The target is a bacterial protein acetyllysine N-acetyltransferase.

Target sequence: MTLQEQARQCAQIIHDSRDTAAVSGAGLSTAAGIPDFRGPQGIYRRADVEADKLFDINYFERDPSYYYRFHRECERMLAHIEPTFTHKFLARLEAEGRLSGIVTQNFDGLHEAAGSKAVYQIHGTIRRAHCTKCGEYYGYDAVNRMLETADVPICHCGGVIKPDIVFFGESVKYLTECERLCSRAELLFVLGSSLNVVPAALLPQLCRGKIVVVNRGEVSADYLPPSRITLRVDADLDAFFRAVEAELATLR

Starting binder: MKSPERVRKLFKIFFKRYKKGLKEGDDEEMVRVLLDLYRLMRENGLSDSRINKILKVFAKMFKDNDDDDFDELYEEMFEAYLEQKDENR

Co-folded model of the target and the binder:
Amino acid sequence: MTLQEQARQCAQIIHDSRDTAAVSGAGLSTAAGIPDFRGPQGIYRRADVEADKLFDINYFERDPSYYYRFHRECERMLAHIEPTFTHKFLARLEAEGRLSGIVTQNFDGLHEAAGSKAVYQIHGTIRRAHCTKCGEYYGYDAVNRMLETADVPICHCGGVIKPDIVFFGESVKYLTECERLCSRAELLFVLGSSLNVVPAALLPQLCRGKIVVVNRGEVSADYLPPSRITLRVDADLDAFFRAVEAELATLR
Amino acid sequence: MKSPERVRKLFKIFFKRYKKGLKEGDDEEMVRVLLDLYRLMRENGLSDSRINKILKVFAKMFKDNDDDDFDELYEEMFEAYLEQKDENR
């Protein structure tokens, strides 16, 4: 099938579905220009970063500056990054009442930046923080301003400020809500994921409706059998969803 | 951190739930077992890298469905769990 034929089929599926949900993976962040943390240039492969310590709550308590050196690199990257067409397309579907929610392990905050409201960030977000002592909220810009003059952001109460990323040793968020969202979906998108990293790789099997997988490259069969996939699209996300949006306009 | 014997008991319960789900064709229960294991391991400080290795072995469990398979799986998972603790020392 051509990309245009796939887009027409996808637009028809969206049009016929009353409850659409999405699972977004690292490929949506890399489409925005953020390096894939698990790929060849991923942070797990850099000699100067030990990823298991970077997101360990106990190590953060001992040396929060270790995390904040990584945070500053992320801030530099994110300063030039905006939500993609695909992020914005999902937000528009939600605003039109067609999409009920997005599940993501990405912590870059790009779905929210695109205007999406029902975003289940299983691993939290880099875009929010709180004081570990008094609980006061700090926004992304406030944290970044503090980091211009300090190695670690400190609350006015004297407590260390921690990002709202879910570290190893902390309780994960939203898994029950994610299960419910995926099990109720008449259409589930899997976007920018090779379906080989839990917990998100497990969720599509709960969908009893149609599953549309859009990912450049391989998609694992370890958790989701290929027979469960209604439409498999091996293409650039934005190229595909621009075509889908054009086809949807013909069905209105 | 939980004792090794308590961790083994918990994993055996999850293994039995997964085997039952597999025999009954209950995909929702199998997914819930893996999510519950993920939650447990993450809350006990295991990294996503370790958890993903453990869950791949767990999810491929399969033939015969007897307790001998559990003992082999548990040894692999226990080794990964111990390696994670040493790295966070």

All structures here are predicted, and every binding outcome is computed from them rather than measured.

The first variant makes D27->A, R32->V and R42->E in the binder, which greatly weakens predicted binding. R42, on helix 2, hydrogen-bonds to target H123 and the backbone of V166 and G169, and rests against F168 and V172. E42 reaches only target S171 and the V172 backbone. V32 gives up a salt bridge to target E179, while A27 just grazes target Q205. Losing the arginine's network is the likeliest cause, though no replacement is isolated.

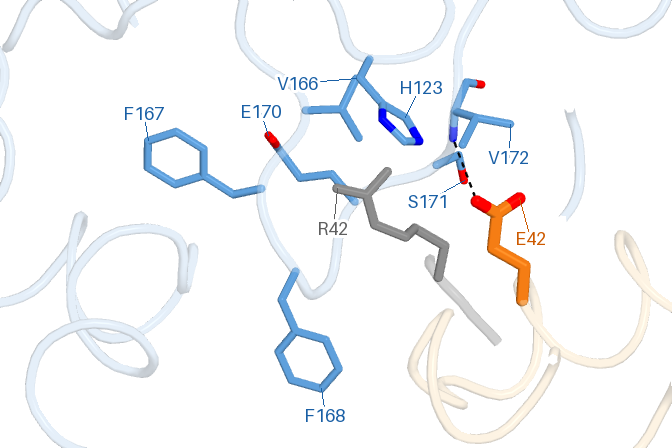
R42->E near target H123, V166, F168, S171 and V172, with the old side chain gray, the new one orange and target residues blue. Each close-up shows one of several predicted models, with close polar atoms joined by dashes; the discussion ignores those that don't recur across predictions.

With V31->M, Y38->W and E87->S, predicted binding is essentially unaffected. M31 covers the same target L202, Q205 and L206 as valine. W38 loses the tyrosine's hydrogen bond to target H123, but keeps V172, V198 and P199 and adds L175, suggesting that nonpolar coverage matters more here than the hydroxyl. Binder position 87 has no lasting contact either way.

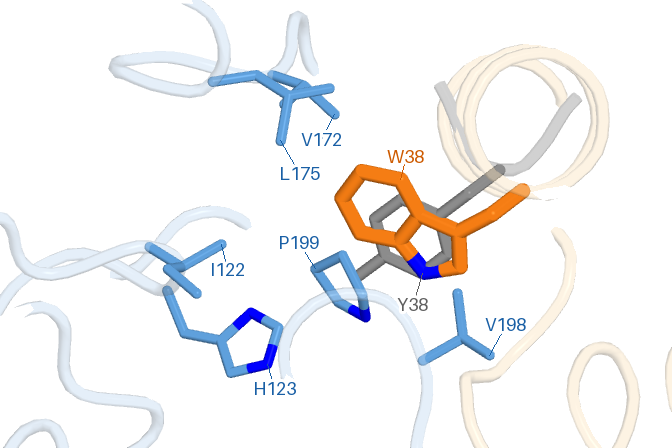
Y38->W among target H123, V172, L175, V198 and P199.

The binder with R32->Q, S47->A and D48->G is predicted to underperform the incumbent, still the starting design. Q32 only brushes target E179. In the loop before helix 3, A47 stays against target F168 but lacks the hydroxyl that bonded to target D52. G48 removes a side chain that lightly touched target R38 and H123. The cost may be shared among these losses.

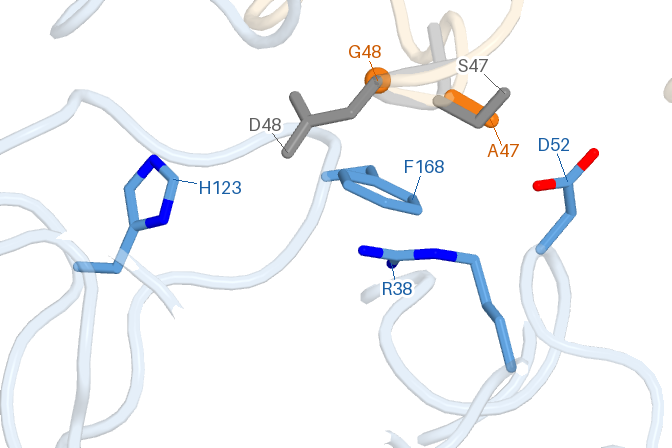
S47->A and D48->G beside target R38, D52, H123 and F168.

Next is N52->S, on binder helix 3. Predicted outcome: no appreciable change in affinity. Serine gives up packing against target V197, but keeps the hydrogen bond to the V198 backbone and adds one from its own backbone to Y223. A smaller polar residue seems sufficient.

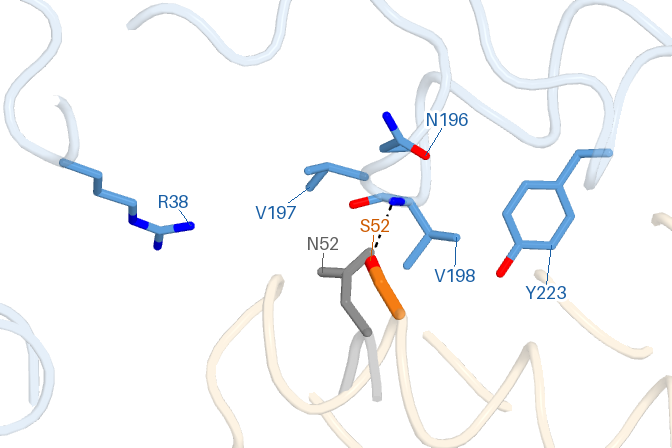
N52->S near target V197, V198 and Y223.

If E28->Q is tested, it should come out level with the incumbent. Q28 still lies against target L206 and adds hydrogen bonds to that residue's backbone and to R208. Elsewhere, binder R42 loses its bond to target H123, so gains and losses may cancel.

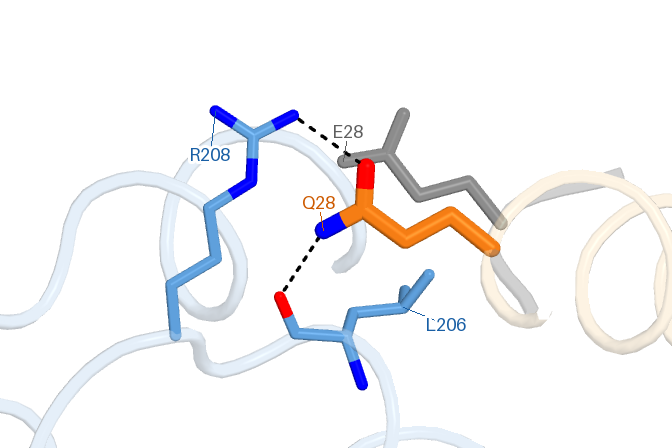
E28->Q beside target L206 and R208.

Making E28->M, Y38->R and E87->D sharply weakens modelled binding. M28 retains target L206, and D87 stays clear of the interface. R38 keeps the hydrogen bond to target H123 and contact with V198 and P199, but loses V172. Since the variant with tryptophan fared acceptably without that bond, the likely problem is a charge replacing an aromatic ring on a nonpolar patch.

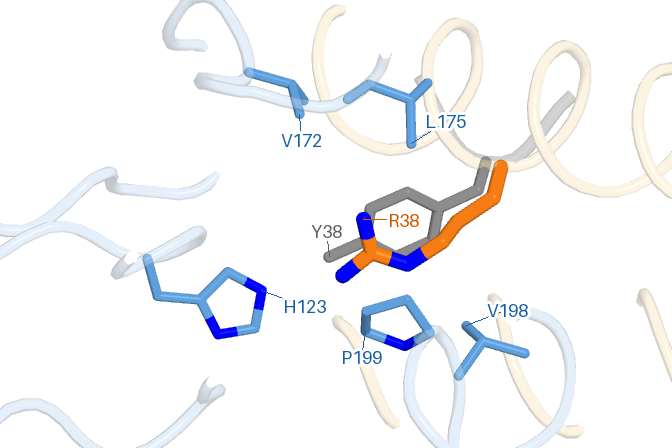
Y38->R among target H123, V172, V198 and P199.

With D27->K, L35->F and D48->E, predicted binding suffers. K27 makes no lasting contact, and E48 merely skims the target. F35, on helix 2, keeps target P199 and L202 and trades E179 for L175 and L203. Binder V31 meanwhile loses target L202, and binder S47 loses target F168. The ring may disturb neighboring packing, but its effect cannot be separated from the other two.

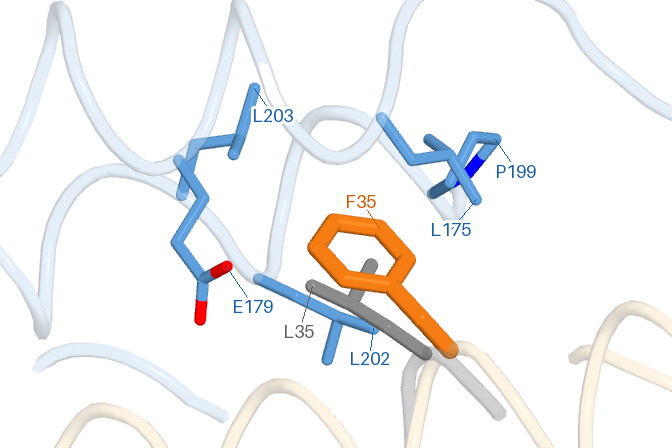
L35->F among target L175, E179, P199, L202 and L203.

The binder with L35->Y, N52->M and N88->H roughly matches the incumbent in the prediction. Y35 hydrogen-bonds to target E179 and meets L202 and L206, leaving P199. M52 keeps target V197 but loses the bond to the V198 backbone, and H88 loses one to target D56. The binder shifts, moving its V31 from target L202 and L206 to Y223, so new contacts may be compensating for old ones.

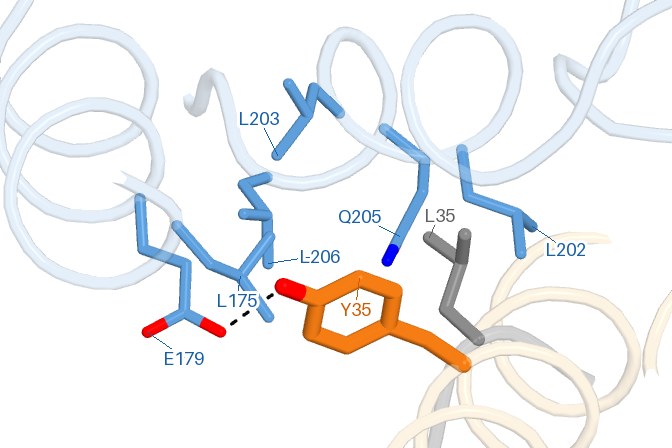
L35->Y near target E179, L202 and L206, with the old binder overlaid on the new pose.

The next variant carries L34->V, R42->H and G45->Q. Predicted outcome: a large loss of affinity. V34 still meets target L202, while Q45 loses glycine's faint contact with target F168 and G169. The shorter H42 touches only target S171. The binder shifts, and its Y38 and S47 lose their bonds to target H123 and D52. Both variants lacking R42 fare much worse, which suggests it is an anchor, although each carries other replacements.

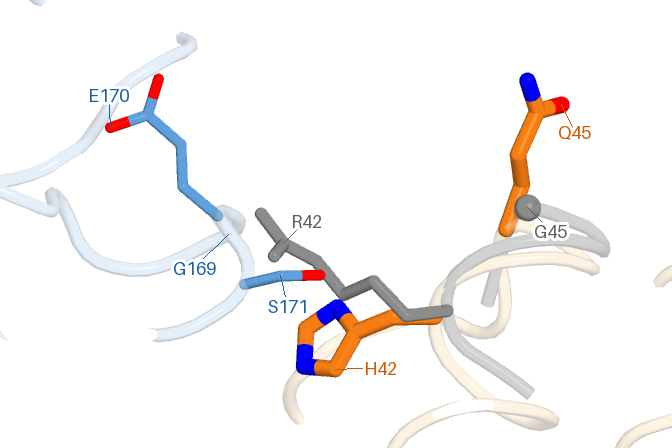
R42->H and G45->Q near target G169, E170 and S171, with the old binder overlaid on the new pose.

L35->R should come out about even with the incumbent. Arginine leaves target E179 and P199, keeps L202 and hydrogen-bonds to Q205. The binder docks differently, so this says little about whether a charge suits the leucine's original site.

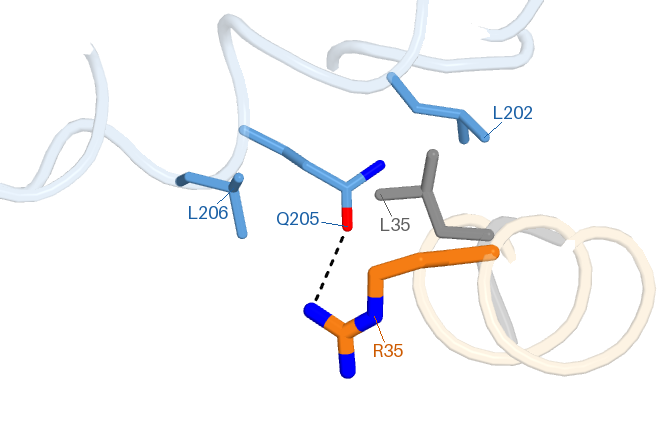
L35->R beside target L202, Q205 and L206, with the old binder overlaid on the new pose.

N88->D, on binder helix 4, leaves predicted binding much as it is. The hydrogen bond to target D56 disappears and nothing takes its place, so this contact appears dispensable.

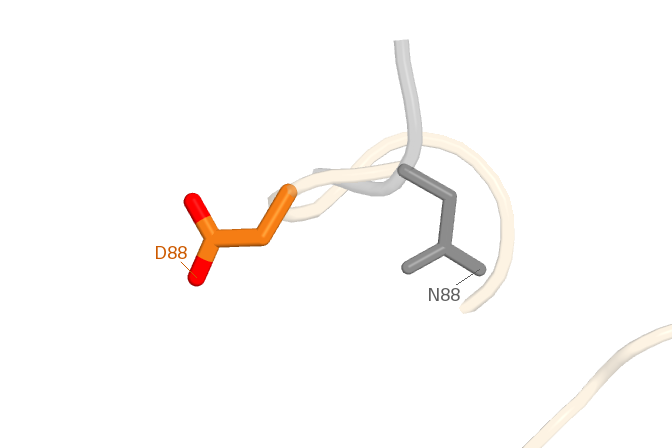
N88->D, with the old binder overlaid on the new pose and no target residue near enough to draw.

With R39->Q, S49->E and A59->I, predicted binding improves. Q39, on helix 2, keeps the arginine's contacts with target V172 and L175, adds S171 and hydrogen-bonds to the V172 backbone. On helix 3, I59 reaches target Y223, where alanine had no lasting contact, while E49 gains no firm partner. The backbone bond and the added nonpolar packing are both plausible contributors. This variant becomes the incumbent, and all three replacements carry forward.

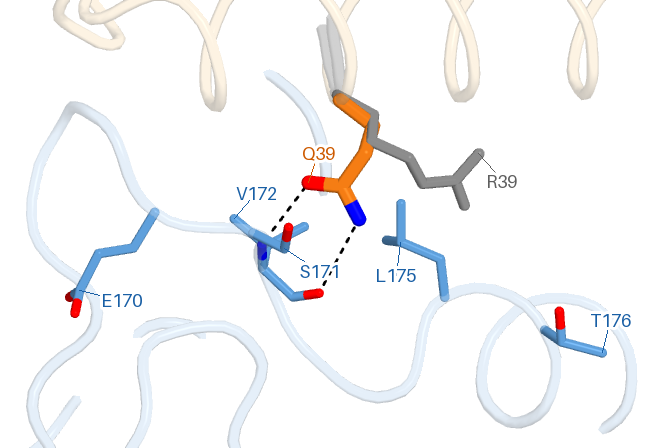
R39->Q beside target S171, V172 and L175.

The binder with R32->K is predicted to match the new incumbent. Lysine only grazes target E179, where arginine formed a salt bridge. That bridge thus seems inessential, which points toward the other replacements in the earlier variants that changed R32, although lysine does preserve the charge.

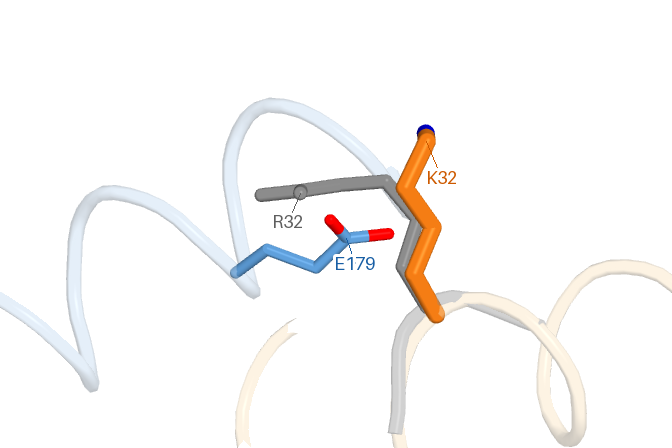
R32->K beside target E179.

The next replacement is L55->F, on helix 3. Predicted outcome: a gain of affinity. Both side chains rest on target V198, and the broader ring may cover it more fully. Nearby, binder N52 exchanges bonds to target N196 and Y223 for packing on V197 and a bond to the V198 backbone, while binder K56 picks up the N196 backbone. The contacts alone do not settle the cause. F55 joins the incumbent.

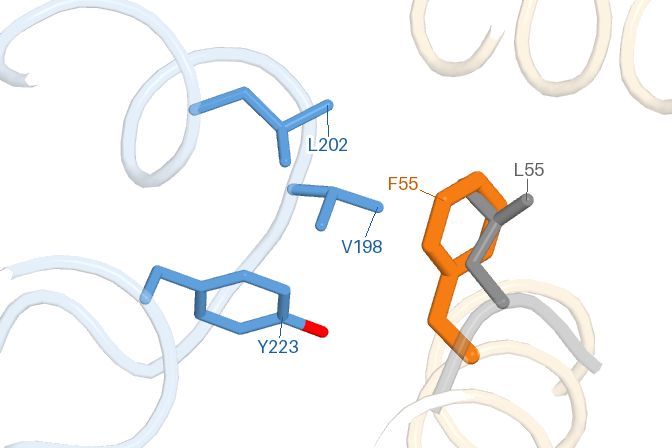
L55->F near target V198, L202 and Y223.

If E43->Q is tested, it should come out level with the incumbent. Both residues lie against target S171 and hydrogen-bond to it, so the charge seems unnecessary. Binder K56 loses its links to target N196 and D222 at no clear cost. E43 stays.

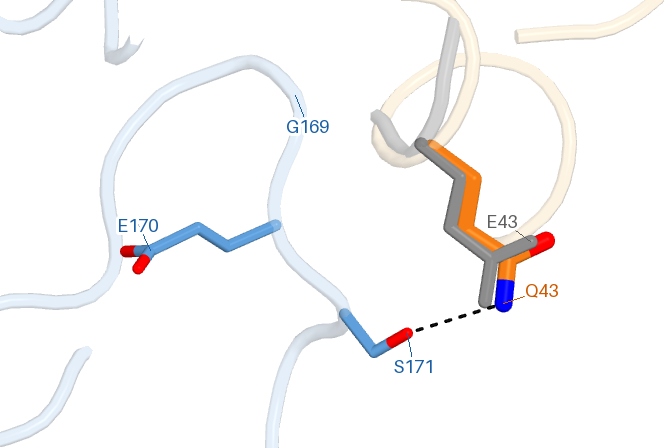
E43->Q beside target G169, E170 and S171.

The best design carries R39->Q, S49->E, L55->F and A59->I. It is predicted to bind far better than the start, with a confidently modelled interface.

Final binder: MKSPERVRKLFKIFFKRYKKGLKEGDDEEMVRVLLDLYQLMRENGLSDERINKIFKVFIKMFKDNDDDDFDELYEEMFEAYLEQKDENR

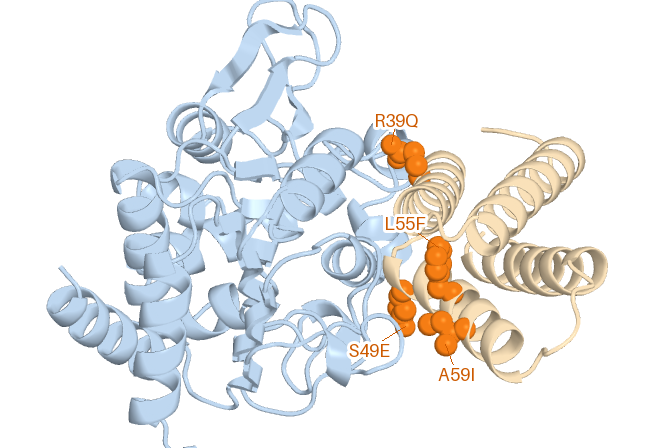
The final complex, with the target pale blue, the binder pale orange and side chains that differ from the start as orange spheres.

The predictions favor a binder whose helix 2 pairs a polar anchor with a nonpolar face. Arginine at 42 reaches target H123 and the V166–G169 loop, and an aromatic residue at 38 covers target V172, V198 and P199. Aliphatic residues at 31, 34 and 35 gather around target L202. Glutamine at 39 and isoleucine at 59 are favored as part of a set with E49, although E49 sits near the like-charged target D52. The one gain traced to a single replacement is phenylalanine at 55, against target V198.

Binder positions 28, 32, 43, 52 and 88 tolerate similar polar residues, and extra hydrogen bonds alone do not assure a predicted gain. The modelled losses argue against glutamate or histidine at 42, arginine at 38, stripping the polar side chains from 47 and 48, and possibly phenylalanine at 35, though each of these comes from a variant with several replacements.